# Shaping a nanobody against a DUF2604 domain-containing protein

An arginine stands out on one strand of the target, a DUF2604 domain-containing protein from Nitrososphaeria. The starting nanobody surrounds it with acidic, polar and aromatic side chains. All structures and mutation effects described here come from computational prediction, not from measurement.

Target sequence: MSSQSSNQDTRGNTPRFQVIFVIQGREFPVTVNANQAIRGAVQQALHDSGNQGSADGWQLRTEDGHLLDLQQSFESQGITSTVKLFLSKGAGRGG

Starting nanobody: EVQLLESGGGLVQPGGSLRLSCAASGRTSIISAMAWFRQAPGKERELVSEIYNAGFSYYADSVKGRFTISRDNSKNTLYLQMNSLKPEDTAVYYCNAVRDTLTGIIDYWGQGTLVTVSS

The two are predicted to dock like this:
Amino acid sequence: MSSQSSNQDTRGNTPRFQVIFVIQGREFPVTVNANQAIRGAVQQALHDSGNQGSADGWQLRTEDGHLLDLQQSFESQGITSTVKLFLSKGAGRGG
Amino acid sequence: EVQLLESGGGLVQPGGSLRLSCAASGRTSIISAMAWFRQAPGKERELVSEIYNAGFSYYADSVKGRFTISRDNSKNTLYLQMNSLKPEDTAVYYCNAVRDTLTGIIDYWGQGTLVTVSS
Repeated sequence: MSSQSSNQDTRGNTPRFQVIFVIQGREFPVTVNANQAIRGAVQQALHDSGNQGSADGWQLRTEDGHLLDLQQSFESQGITSTVKLFLSKGAGRGG
Repeated sequence: EVQLLESGGGLVQPGGSLRLSCAASGRTSIISAMAWFRQAPGKERELVSEIYNAGFSYYADSVKGRFTISRDNSKNTLYLQMNSLKPEDTAVYYCNAVRDTLTGIIDYWGQGTLVTVSS
């Protein structure tokens, strides 16, 4: 638990967690909910990294190399807690 | 520092509508997402809806189709349109803003606005 202050007012569980998207060696954290589709979070990370356009043509992989389907939710693909995911352009370098 | 101020709560009959507002001020450029949470008596605070800077939104299953989150970036104001209200929607509604950092999530909270749905 790196931050503490705002969480002291609750005993509740929040369904949110953080995905850290790695894009060309840089890290971009995005808060997500487990049952949201992955595509939206990817588009947010691309926006934060200065890449324009849609997530089309980008591939998202786990650290061990499993390709994720951006149209499915995080939880449907086993992602339910804070994790680093790797985003790369499918045919070559980003752009 | 980010300050959040909610308004728009009140007493409404089942089936009615309310619109909540949350004005954000201070260093709003560090906010990556804004959200509405709610807490009913004796229950844990729960996420109702969230909207990101890039514009996509999330809704809890219990409010899908009835609630709409929106954001006016020019006014740094978050809205929650609540339609077809039910007694189980009775809660204190909290505005939340999130700063994503590499070491975790930093939350900013408003003071809350009470919504009571009662016949």

Numbering is sequential along each chain rather than by an antibody scheme, and residues belong to the nanobody unless marked as the target's. The arginine, target R16, forms salt bridges with E50 and D107, hydrogen-bonds to N96 and rests against framework residue F37. Among the nanobody's binding loops, CDR3 lies across the strands carrying target Q18 and T31, while CDR2 reaches the helix carrying target G40 and Q44.

## CDR2 at the target loop, CDR3 on the strands

The first candidate, Y58W in CDR2, ranks far better than the starting design. The tyrosine only grazes target N33, N35 and Q36, whereas the tryptophan settles against target N33 and Q36 as the pose shifts. Its broader ring probably offers these flat amide side chains more surface to lie on. W58 is carried forward.

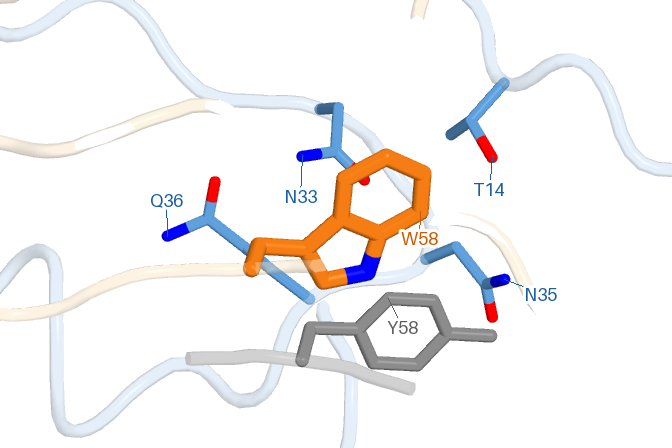
Y58W near target T14, N33, N35 and Q36, with the old side chain in gray, the new one in orange and target residues in blue. The close-ups each come from a single predicted structure, whose polar contacts are dashed; some don't hold up in repeat predictions, and the text doesn't count them.

At the same position, W58S is predicted to be strongly deleterious relative to the best design so far. No reliable pose emerges, so the serine's contacts are unknown. It is presumably too short to replace the ring lying against target N33 and Q36.

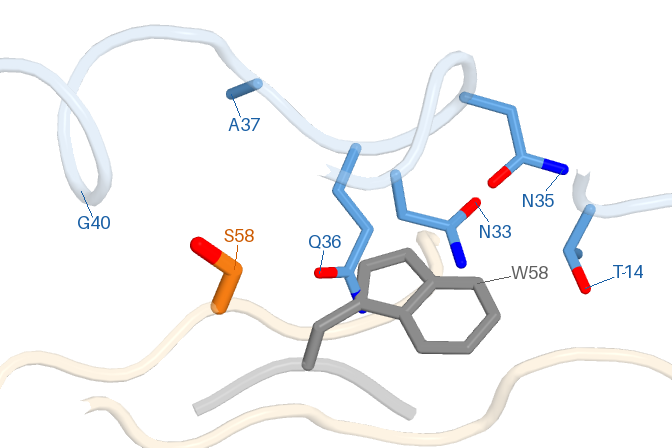
W58S with target T14, N33, N35, Q36, A37 and G40.

V98E, in CDR3, ranks far worse. The valine rests against target T31, and the mutant cannot be placed on the target with confidence. A likely reason is that this spot suits a compact nonpolar group, while a longer, charged glutamate would have to shed water to fit.

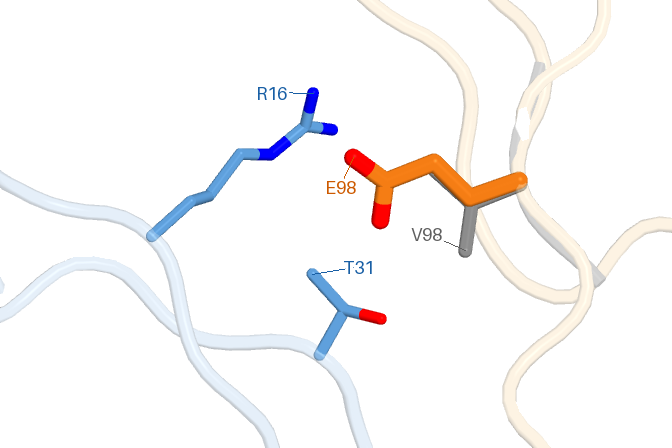
V98E laid onto the earlier design's pose, beside target R16 and T31.

Y52F/D100N changes both CDR2 and CDR3 and is predicted to bind much more weakly. Without its hydroxyl, residue 52 loses its hydrogen bonds to target Q36 and the target T31 backbone, though the ring still meets target V30 and Q44. N100 preserves the aspartate's hydrogen bonds to target Q18 and T31 but carries no charge. Either change could be responsible, and this candidate cannot separate them.

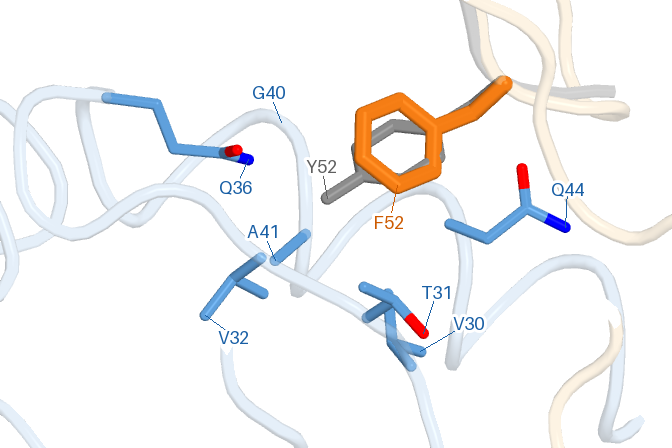
Y52F among target V30, T31, Q36, G40 and Q44.

The single mutation D100L ranks far worse and yields no dependable pose. The aspartate hydrogen-bonds to target Q18 and to both the side chain and backbone of target T31, while lying along target P29 and V30. Leucine has a similar branched shape but no polar tip, which suggests that shape alone is not enough here.

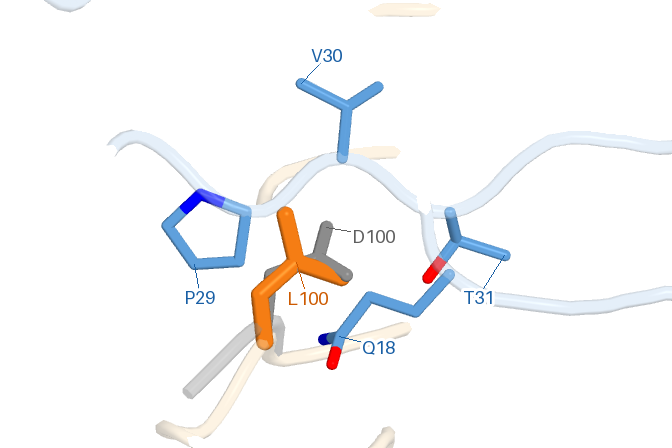
D100L placed on the earlier design's pose, with target Q18, P29, V30 and T31.

Back in CDR2, W58R is predicted to be highly deleterious. The packing against target N33 and Q36 gives way to an uncertain placement of the whole nanobody. Arginine has a flat end group, but it is charged and sits on a flexible chain, probably a poor substitute for a rigid ring.

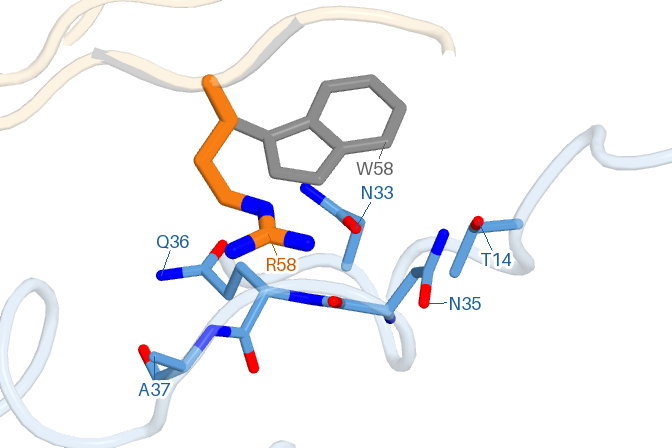
W58R overlaid on the earlier design's pose, near target T14, N33, N35 and Q36.

D100G ranks far worse than the best design so far. Glycine removes the side chain that links target Q18 and T31, and no convincing complex is predicted. Besides giving up those hydrogen bonds, it may make CDR3 more flexible and harder to hold against the strands.

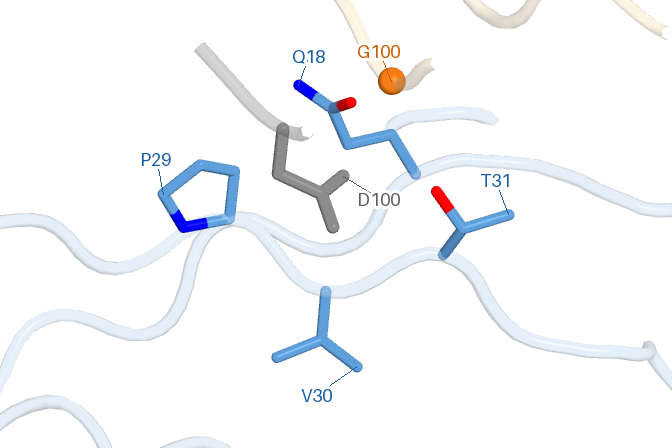
D100G beside target Q18, P29, V30 and T31.

D100Q is predicted to bind far more weakly. Glutamine could in principle hydrogen-bond to target Q18 and T31 as aspartate does, yet the candidate has no trustworthy pose. Polarity alone seems insufficient, and the added length, the missing charge or both may matter.

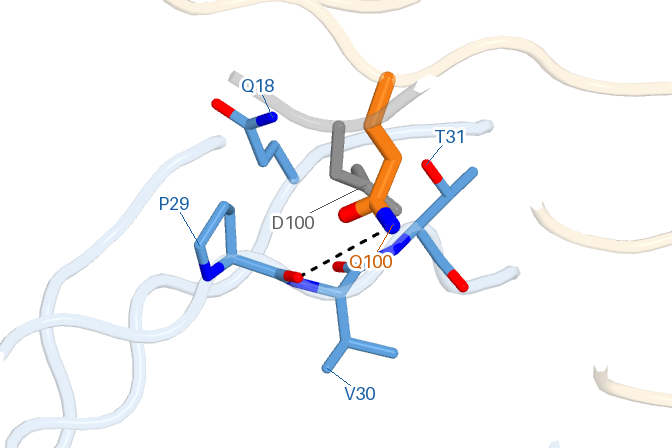
D100Q with target Q18 and the strand from P29 to T31.

## Around the target helix

A54T/F56L, a pair in CDR2, ranks far worse. A54 hydrogen-bonds to target Q44 through its backbone and touches target H47, while F56 lies over target G40, where the lack of a side chain leaves room for a ring. In the mutant, T54 bonds to target Q44 through its side chain, and L56 meets target G40 and Q43.

The pose shifts, N53 likewise trades a backbone bond to target Q44 for a side-chain one, and L47 reaches target R16. The original pair may allow a closer fit to the helix, but neither mutation can be blamed individually.

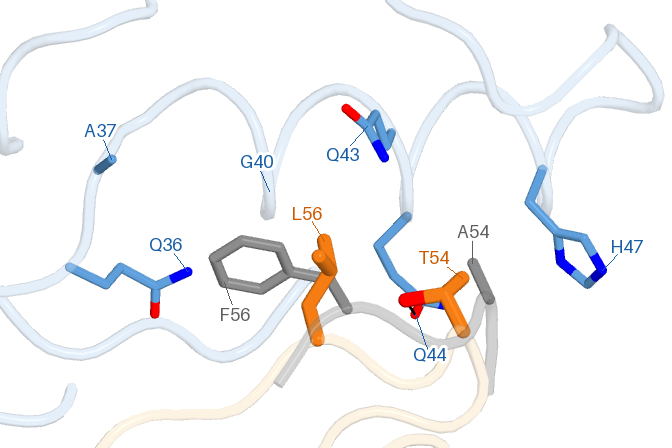
A54T/F56L with target Q36, G40, Q43, Q44 and H47.

S32D/W58Y combines a CDR1 mutation with a return to tyrosine and is predicted to be strongly deleterious. S32 only brushes target Q44, and D32 has no lasting contact. Y58 lies against target N33 and N35 but lacks the tryptophan's packing on target Q36. Given the first candidate, the reversion plausibly explains much of the loss, although D32 may contribute.

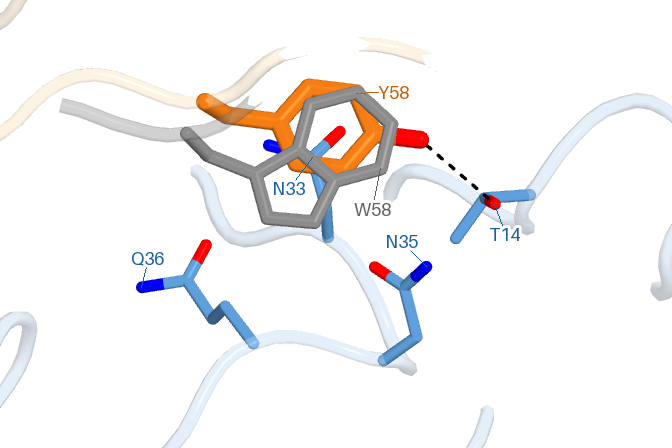
W58Y beside target T14, N33, N35 and Q36.

A54D ranks worse. Residue 54 leaves target Q44 and H47, instead hydrogen-bonding to target Q36 and touching target G40. As the pose shifts, Y52 moves from target V30 toward target V32 and N33, F37 loses target R16, and L47 loses target N33. The larger, charged side chain appears to gain its new bond at the expense of the fit elsewhere.

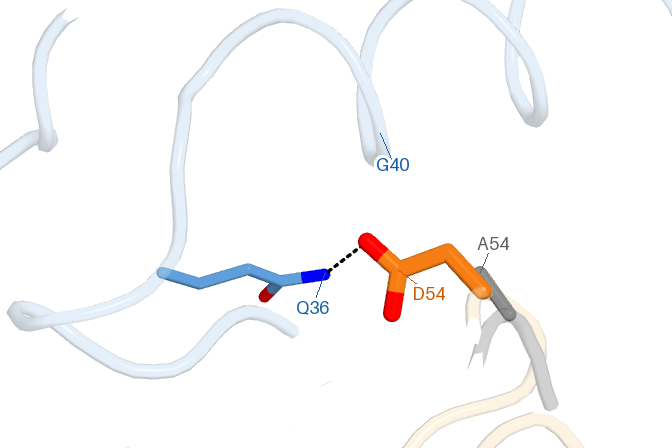
A54D with target Q36 and G40, the old binder laid onto the new pose.

## CDR3 along the strands and at the arginine

D100E is predicted to bind more weakly. Glutamate keeps the charge and reproduces the aspartate's contacts with target Q18, P29, V30 and T31, but N53 in CDR2 loses its backbone hydrogen bond to target Q44. The extra length may nudge the nanobody out of position. The penalty is smaller than with glutamine, suggesting that both charge and reach matter.

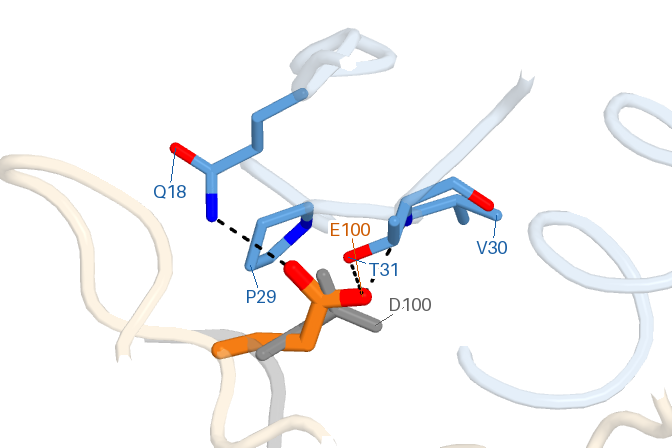
D100E against target Q18, P29, V30 and T31.

Further along CDR3, D107F is predicted to be beneficial. Although D107 forms a salt bridge with target R16 in the starting design, it hardly reaches that residue in the best design so far. Phenylalanine rests against both target R16 and D9, perhaps helped by the attraction between an aromatic face and a positive charge. F107 is carried forward with W58.

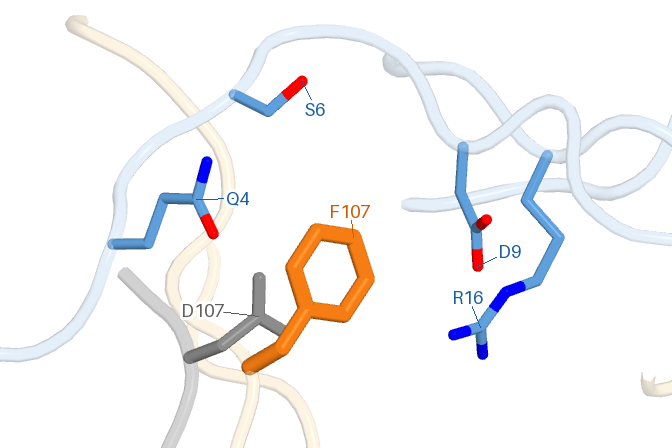
D107F near target Q4, S6, D9 and R16.

## The aromatic side chains of CDR2

On this new background, W58H ranks far worse. The tryptophan now covers target N33, N35 and Q36, whereas histidine leaves the pose unresolved. Taken with the tyrosine results, this suggests that aromatic character is not enough and that the breadth of tryptophan's fused rings matters.

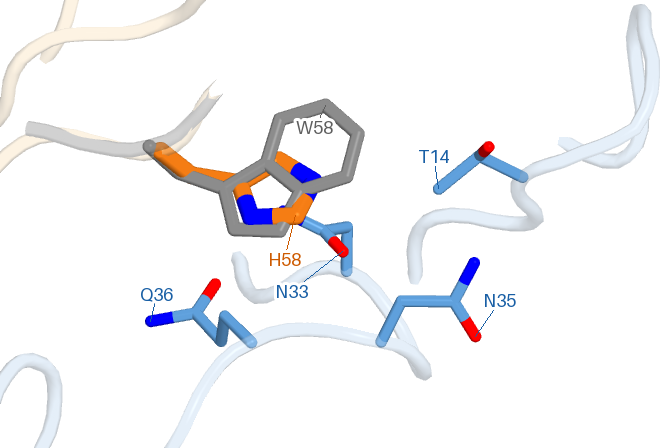
W58H superimposed on the earlier design's pose, with target T14, N33, N35 and Q36.

A33S/Y52W ranks better. Residue 33, in CDR1, makes no persistent target contact before or after. W52 retains the hydrogen bond to the target T31 backbone and lies against target Q36 and Q44, giving up the tyrosine's bond to target Q36 and its packing on target V30 and T31.

Unlike phenylalanine, tryptophan has a hydrogen-bond donor on its ring, which may be why it fits. An indirect effect of S33 remains possible, so the credit belongs to the pair, and both mutations join the best design so far.

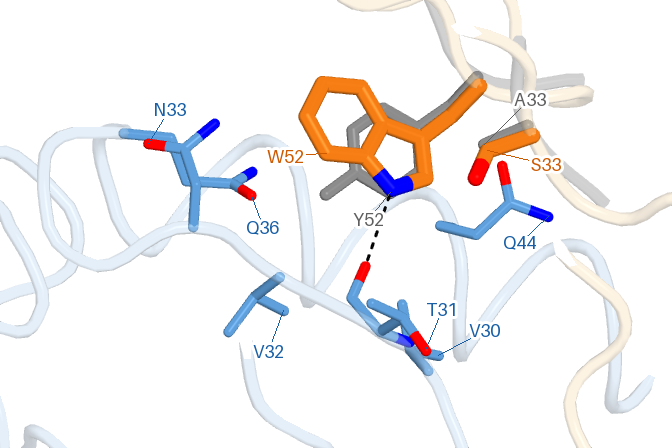
A33S/Y52W with target V30, T31, V32, N33, Q36 and Q44.

## The target's N-terminal stretch and the interface rim

F107L is predicted to bind much more weakly. Leucine loses the ring's contacts with target D9 and R16 and only skims target S5, S6 and N7. The pose shifts: L47 parts from target T14 and R16, E50 switches its hydrogen bond from target N33 to target Q36, and W52 picks up target V30 and G40. A flat ring seems to offer something here that hydrophobicity alone does not.

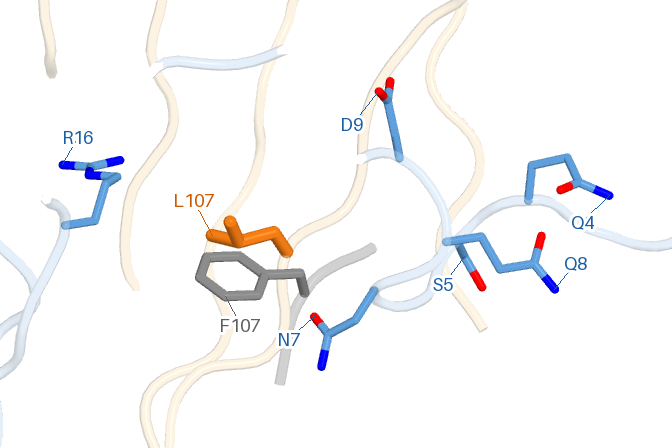
F107L among target Q4, S5, N7, Q8, D9 and R16.

I105V, also in CDR3, is predicted to be neutral. Isoleucine nestles against target N7, F17, Q18 and T31, while the shorter valine makes only glancing contact with target S5, Q18 and T31. The contacts do not explain why this costs so little. I105 stays.

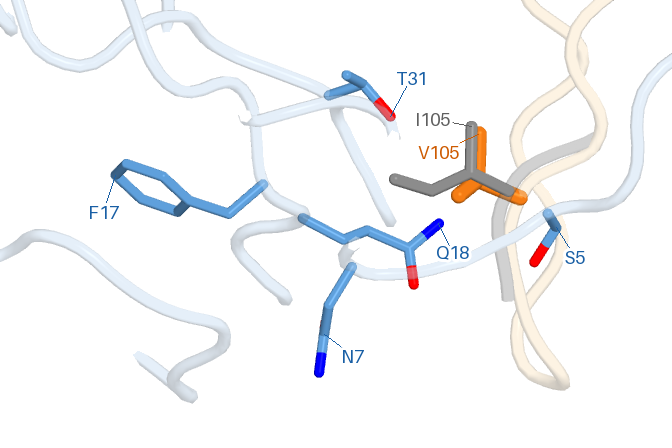
I105V beside target S5, N7, F17, Q18 and T31.

S32N/R99H, in CDR1 and CDR3, ranks about the same as the best design so far. Neither position holds a steady contact with the target before or after mutation, which probably explains the tolerance. The pair is not carried forward.

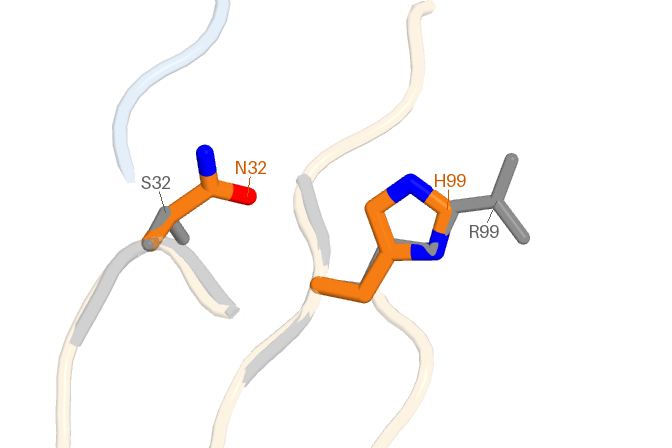
S32N/R99H, with no target residue close enough to be drawn.

## The interface as a whole

The best design overall carries A33S/Y52W/Y58W/D107F. It ranks far better than the starting nanobody, and its interface is predicted with confidence.

Final nanobody: EVQLLESGGGLVQPGGSLRLSCAASGRTSIISSMAWFRQAPGKERELVSEIWNAGFSWYADSVKGRFTISRDNSKNTLYLQMNSLKPEDTAVYYCNAVRDTLTGIIFYWGQGTLVTVSS

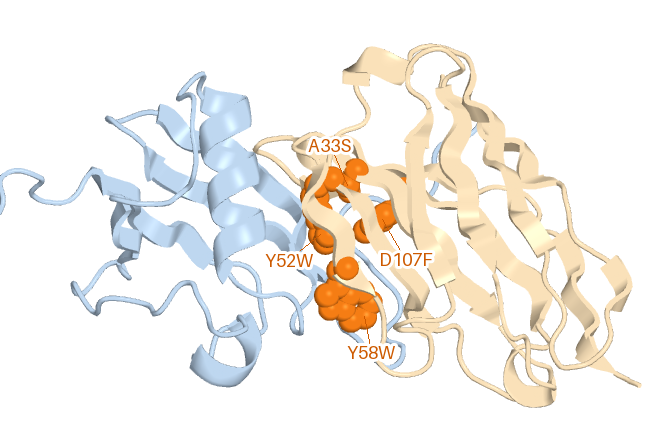
The whole final complex, with the target in pale blue, the nanobody in pale orange and the side chains that differ from the start as orange spheres.

In CDR2, the predictions favor broad aromatic side chains. Tryptophan at 58 covers target T14, N33, N35 and Q36, and position 52 appears to suit a ring that can donate a hydrogen bond to the target T31 backbone. Against the helix, a small A54 together with an aromatic F56 is preferred.

On the strands, the favored residue at 100 is a short, acidic aspartate linking target Q18 and T31, with a compact, nonpolar V98 nearby. Target R16 keeps its polar partners E50 and N96, while F37, L47 and an aromatic residue at 107 pack around it.

The predictions argue against smaller rings or non-aromatic side chains at 58, longer or uncharged ones at 100, acidic ones at 54 or 98, and leucine at 107. They leave more freedom at 32, 99 and 105, where the mutations tried make little difference.